# Nanobody substitutions against a putative quinol monooxygenase

The surface this nanobody covers combines helices, a neighbouring strand and a connecting loop, with hydrophobic side chains lying among polar and charged ones. It belongs to a putative quinol monooxygenase from Acetobacter sicerae. All structures and binding outcomes here are computational predictions, and none has been measured.

Target sequence: MSQIEVVAIVKVKPGKGDEAAAAMKACVVPSRAEATNHAYTPFRDLDAPETLVFIERWESRQALQDHLETSHFKNMAAILEPLLATPIEIHILQPV

Starting nanobody: EVQLVESGGGLVQAGGSLRLSCVASGIKIGNLPLAWYRQPPGNERDWVATIFLSSTYYADSVKGRFTVSRDNAKNTLYLQMNSLEPEDTATYYCWDKLQDIWGQGTLVTVSS

A model of the two together, with the target as the first chain:
């Protein structure tokens, strides 16, 4: 099974960038502890402070699916959802 | 094995309503990004609606008329279609974005 690269784009309401970043940061250690995770890092767009991005690598599509059912993901999602300006985008990627 | 099975299609008059179901097996649909697409006769598949977490997204052509939802207890994705128009005639498919798996489709025919 081939590993997948994932980009998740989190756009939040004006003034909510710090709160979103904190929630995303709190999800890092437990996500990296999942046996199928190979990278899980939040970033903030330098030119758009309310745009945050996860760059991730997972063992498979199933691994990503299982991640979404973990308690640490659900906790982060509950904090992020009222902050969102637009729906979270997920891009499942392969090298070109 | 992940499977998606659509149902609820049929013939309906313009202005009518119809509710489509997509029953999933082999996965729990909980927070997953799931979508409805449609393929009009002789055309390519067009995106209709997406649900991810508690957020829903719609193509401009269906906004205000269609509602996507899910029932986690029944492991089922729904598409409520109101104020149907002949242009809504298509085979409707559900899609699991993470697994890249499609259902077999259910035909909706809207007569004038």
């Amino acid at each position: 099974m081939s590993q997948i690269e994932v980009v998740a784009i989190v756009k939040v309401k004006p003034g909510k960038g710090d709160e979103a970043a904190a929630a995303m940061k709190a999800c890092v250690v437990p996500s990296r502890a999942e046996a199928t995770n190979h990278a899980y890092t939040p970033f903030r767009d330098l030119d758009a402070p309310e745009t945050l991005v996860f760059i991730e690598r997972w063992e498979s599509r199933q691994a990503l699916q299982d991640h979404l059912e973990t308690s640490h993901f659900k906790n982060m999602a509950a904090i992020l959802e009222p902050l969102l300006a637009t729906p979270i985008e997920i891009h499942i990627l392969q090298p070109v | 094995e992940v499977q998606l099975v659509e149902s609820g299609g049929g013939l309906v008059q313009a202005g009518g309503s119809l509710r489509l179901s997509c029953v999933a097996s082999g996965i729990k649909i909980g927070n997953l990004p799931l979508a409805w697409y449609r393929q009009p006769p002789g055309n390519e598949r067009d995106w209709v609606a997406t649900i991810f977490l508690s957020s829903t997204y719609y193509a401009d052509s269906v906004k205000g008329r269609f509602t996507v939802s899910r029932d986690n207890a029944k492991n089922t994705l729904y598409l409520q279609m109101n104020s149907l128009e002949p242009e809504d005639t298509a085979t409707y498919y559900c899609w699991d974005k993470l697994q890249d798996i499609w259902g077999q489709g259910t035909l909706v025919t809207v007569s004038s």

Numbering runs sequentially along each chain and follows no antibody scheme. Every substitution is in the binder, and each design is made from and compared with the baseline, the best design up to that point.

Initially, the binder's CDR1 loop lies by target Q65 and E69. CDR2 spans hydrophobic residues from target L68 to I90 and reaches E81, while CDR3 meets target R61, Q62, L64, Q65 and I90.

## L32M, P33S and Y57N

What follows from L32M and P33S in CDR1, with Y57N in CDR2? The modelled interaction gets much weaker. In the baseline, L32 rests against target Q65, P33 grazes L68 and Y57 lies on P87. The variant has no reliable pose, so the loss cannot be traced to any contact.

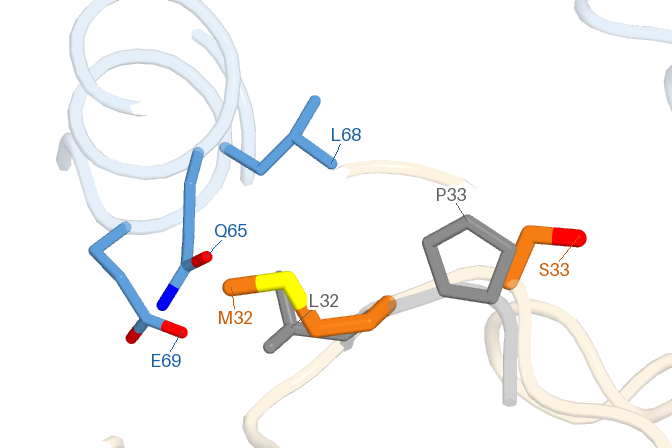
L32M and P33S near target Q65, L68 and E69, with old side chains gray, new ones orange and target residues blue. Only one of the repeated predictions is pictured each time, with dashes for its possible hydrogen bonds; the text follows the consensus of the predictions, so the two can differ.

## S54Q

Does S54Q in CDR2 make a difference? The modelled interaction is essentially unchanged, and the baseline stays. Serine hydrogen-bonds to target E81 through both backbone and side chain, whereas glutamine keeps only the backbone bond. The serine hydroxyl therefore seems dispensable.

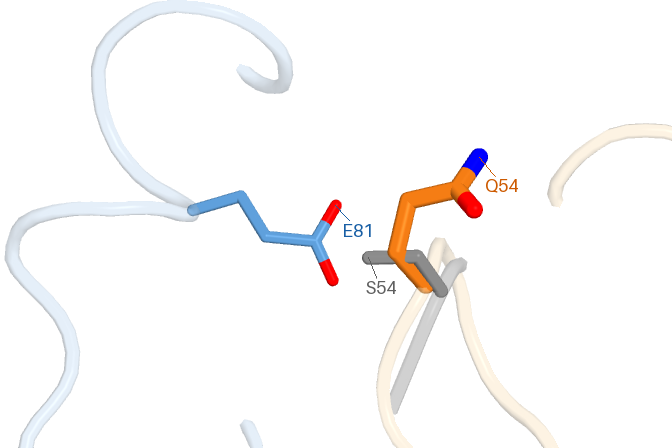
S54Q beside target E81.

## L98I

How does L98I in CDR3 fare? The modelled interaction gets stronger, and this design becomes the baseline. Isoleucine keeps leucine's backbone hydrogen bond to target R61 and its packing against L64 and Q65, and also reaches L68 and I90. The two side chains are the same size, so branching nearer the backbone probably fits this hydrophobic patch better.

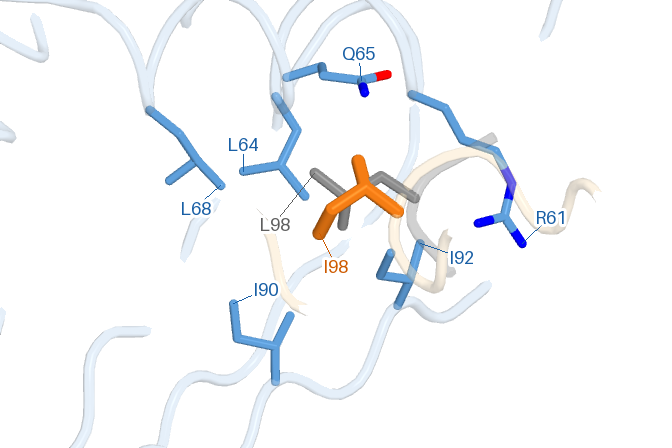
L98I among target R61, L64, Q65, L68 and I90.

## L32T, I98W and Q99N

What do L32T, I98W and Q99N do together? They make the modelled interaction far weaker. Baseline L32 lies against target Q65 and L68, I98 occupies the hydrophobic patch, and Q99 in CDR3 hydrogen-bonds to Q62 and Q65. Tryptophan may be too bulky or asparagine too short, but no dependable pose emerges to test either idea.

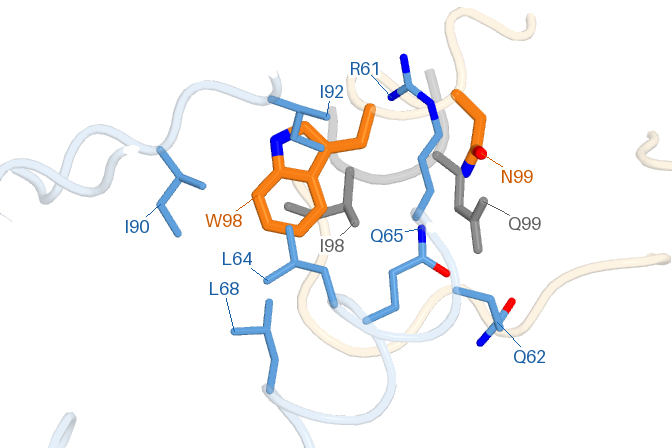
I98W and Q99N near target Q62, L64, Q65, L68 and I90.

## L32F, P33Y and I98F

How do the aromatic substitutions L32F, P33Y and I98F perform? The modelled interaction weakens sharply. F98 keeps isoleucine's contacts and adds target I92, while binder N31 gains a hydrogen bond to the backbone of target L68. However, F32 loses L68, Y33 finds no stable partner, and binder L53 leaves target A77. Added contacts in one place may come at the expense of fit elsewhere.

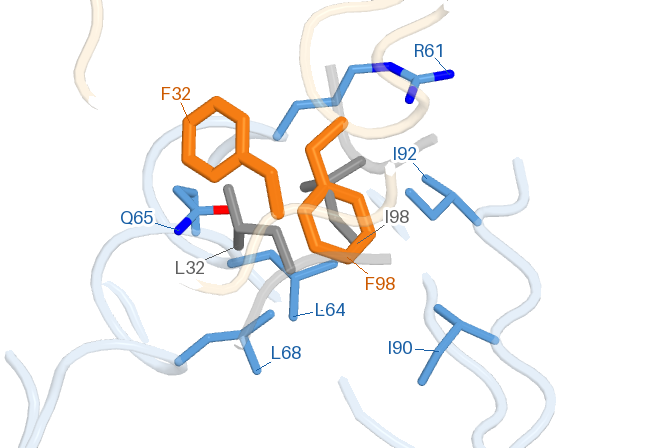
I98F and L32F with target Q65, L68, I90 and I92.

## K97L, I98L and Q99E

What happens when CDR3 takes K97L, I98L and Q99E? The result is a much weaker modelled interaction, with no trustworthy pose. Baseline K97 hydrogen-bonds to the backbone of target I90, which a leucine side chain cannot do. The design also reverses L98I and places a negative charge where Q99 meets target Q62 and Q65. Any of these could contribute.

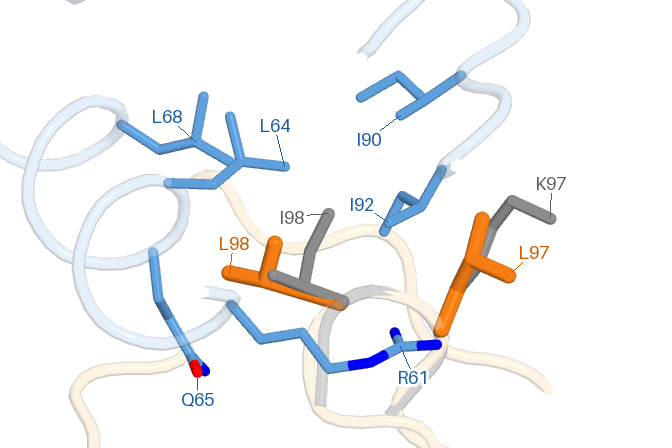
I98L and K97L, laid onto the earlier design's pose, near target R61, L64, L68 and I90.

## L32F, S54G and D100P

Where do L32F, S54G and D100P lead? The modelled interaction gets weaker. F32 retains leucine's contacts with target Q65 and L68, but G54 gives up the hydrogen bonds to E81. In CDR3, P100 presses against target R61, which aspartate only brushed. Meanwhile binder K97 and I98 stop packing against target I90, and I98 also loses L68. Proline may distort the loop, though its effect is not isolated.

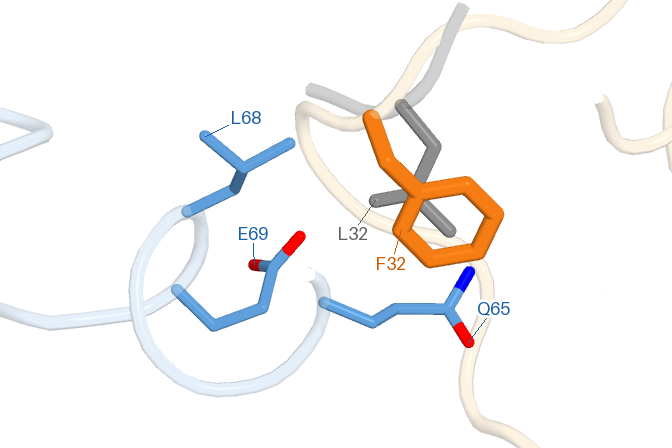
L32F beside target Q65, L68 and E69.

## I98Y and D100G

What is the effect of I98Y with D100G? The modelled interaction is far weaker, and the binder has no convincing placement. Tyrosine brings a large ring and a hydroxyl to isoleucine's site by target L64, L68 and I90. D100 hardly meets target R61, but glycine there could loosen CDR3. Either explanation remains conjecture.

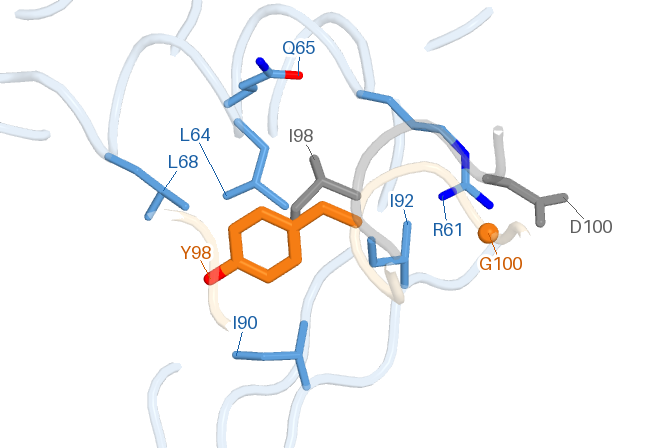
I98Y and D100G near target R61, L64, L68 and I90.

## P33R and S54A

How does P33R work alongside S54A? This pair greatly weakens the modelled interaction. Where proline skims target L68 and I90, arginine hydrogen-bonds to the backbone of I88. Yet A54 loses the bonds to target E81, binder L32 loses L68, and binder I98 loses I90. The new hydrogen bond apparently cannot offset the disturbance.

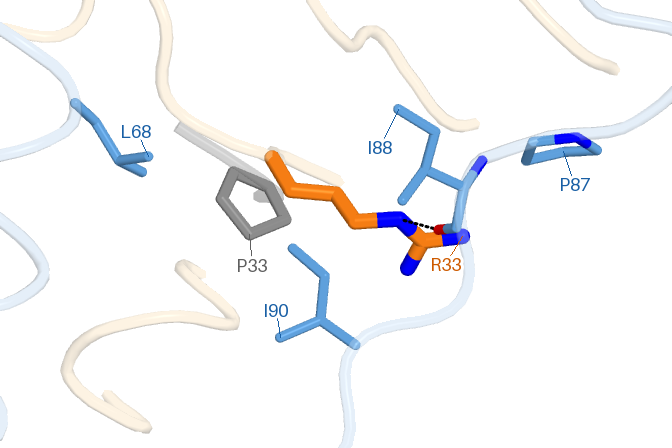
P33R near target L68, I88 and I90.

## L32I, S54W and S55D

What comes of L32I, S54W and S55D? The modelled interaction becomes much weaker. Baseline L32 touches target Q65 and L68, while S54 bonds to E81 and S55 sits at its fringe. Tryptophan could crowd that glutamate and aspartate could repel it, but the pose is too uncertain to tell.

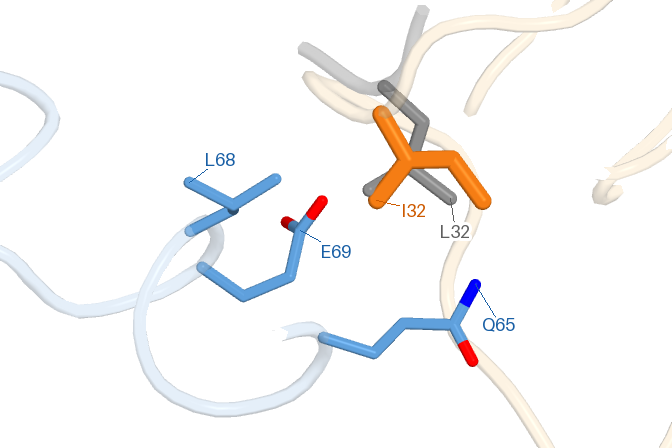
L32I near target Q65, L68 and E69.

## P33L and I98Q

How does the binder respond to P33L and I98Q? Its modelled interaction weakens substantially, leaving no credible pose. P33 and I98 both border target L68 and I90 in the baseline. A polar amide may suit that patch poorly, and replacing proline may reshape CDR1, but the effects cannot be separated.

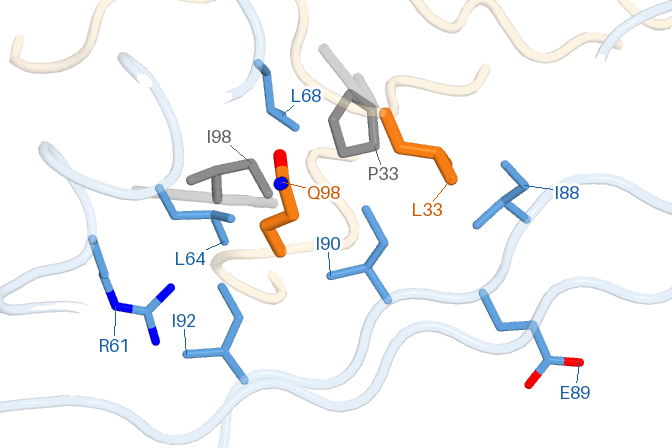
I98Q and P33L near target L64, L68, I88 and I90.

## Y57D and Q99W

What does pairing Y57D with Q99W do? It makes the modelled interaction stronger, and both enter the baseline. D57 still touches target P87. W99 keeps a hydrogen bond to target Q65 and trades glutamine's bond to Q62 for packing against R61 and Q62. Some packing by binder L32, K97 and I98 disappears. Tryptophan's broad ring may compensate, but the contacts do not establish which substitution helps.

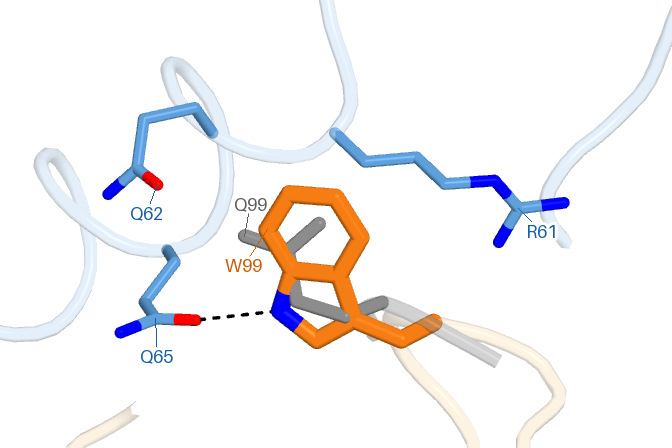
Q99W beside target R61, Q62 and Q65.

## F52V

What does F52V in CDR2 change on its own? The modelled interaction is weaker. Phenylalanine covers target I88 and I90 on the strand, whereas valine touches only P87. Binder P33 picks up contact with target I90, evidently without making up the loss. Valine is also hydrophobic, so the ring's size and reach probably matter.

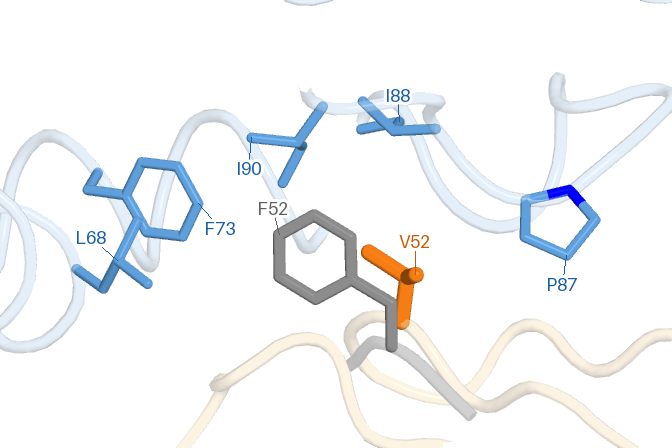
F52V near target P87, I88 and I90.

## N31M, W99Q and D100A

How do N31M, W99Q and D100A combine? The modelled interaction grows stronger, and all three join the baseline. In CDR1, asparagine only skirts target L68, E69 and K74, while methionine settles against L68, F73 and K74. The restored Q99 hydrogen-bonds to target Q62 and Q65, and A100, like aspartate, scarcely touches R61.

Elsewhere, binder K97 regains its backbone bond to target R61, although L53 loses target F73 and S54 loses its side-chain bond to E81. Methionine's flexible, nonpolar chain plausibly explains the gain, but no design tests it alone.

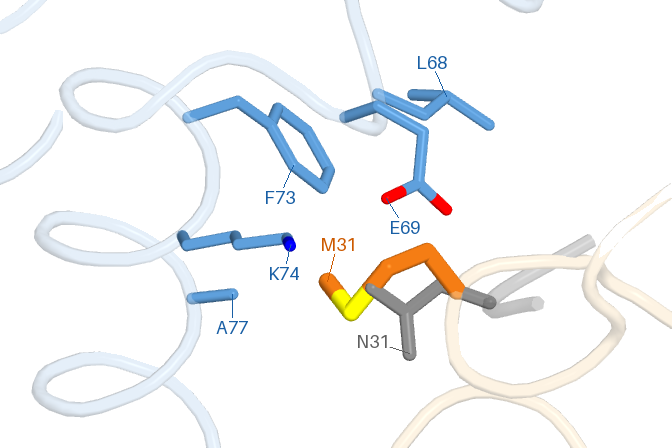
N31M with target L68, E69, F73 and K74.

## L53I, S54G and K97H

What results from L53I, S54G and K97H? The modelled interaction stays about level, so the baseline is kept. I53 adds target F73 to leucine's contacts with A77 and E81, while G54 loses the backbone bond to E81. H97 preserves lysine's hydrogen bonds to target R61 and I90 and packs against I90, which binder I98 no longer does. Gains and losses may cancel.

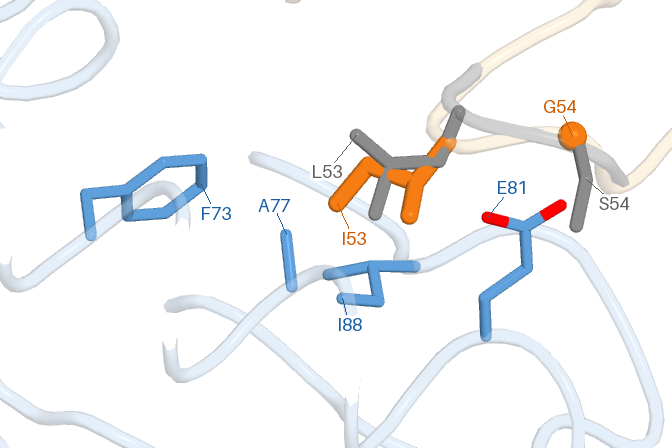
L53I and S54G near target F73, A77 and E81.

## L53I and S54G

How do L53I and S54G behave with K97 retained? Again the modelled interaction barely changes, and the baseline stands. I53 gains target F73, G54 loses its bond to E81, and binder I98 loses target I90. The similar outcomes suggest that lysine and histidine serve comparably at position 97 in this setting.

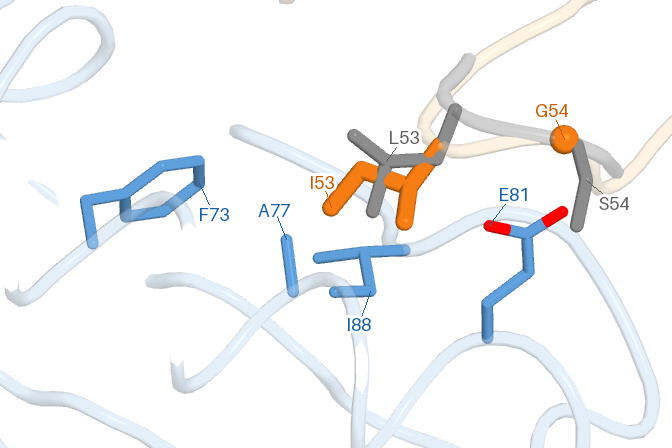
L53I and S54G beside target F73, A77, E81 and I88.

## The resulting nanobody

The best design overall carries N31M, Y57D, L98I and D100A. Its modelled interaction is much stronger than the starting nanobody's, and its interface is predicted with confidence.

Final sequence: EVQLVESGGGLVQAGGSLRLSCVASGIKIGMLPLAWYRQPPGNERDWVATIFLSSTDYADSVKGRFTVSRDNAKNTLYLQMNSLEPEDTATYYCWDKIQAIWGQGTLVTVSS

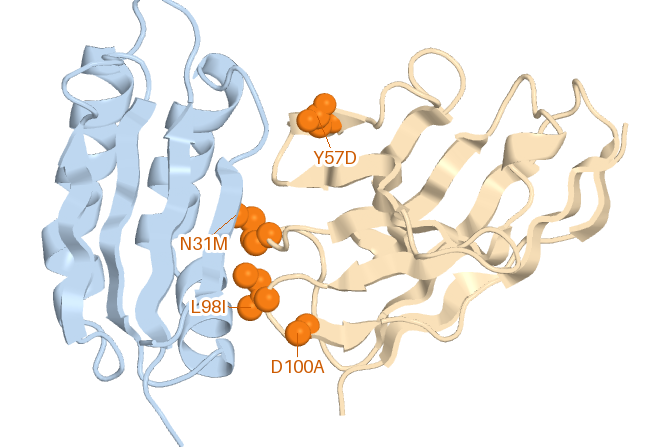
The final complex, with the target pale blue, the binder pale orange and side chains that differ from the start as orange spheres.

## What this target wants from a binder

The predictions favor well-fitted hydrophobic side chains across the helices and strand. The clearest evidence supports isoleucine at binder position 98, against target L64, L68 and I90, and a large ring such as phenylalanine at 52, over I88 and I90. Methionine at 31 appears to suit target L68, F73 and K74, while leucine or isoleucine at 53 covers A77.

Around this core, the models favor a hydrogen-bond donor at binder 97 for the backbone of target I90, and glutamine at 99 for Q62 and Q65, though tryptophan also appears in an improved design. Position 54 tolerates glutamine, or glycine alongside L53I, and position 57 accepts aspartate.

The predictions argue against shrinking F52 to valine. They also discourage aromatic or polar residues at 98 and replacing L32 or P33: every such design has a weaker modelled interaction, although each carries other substitutions that may share the cause.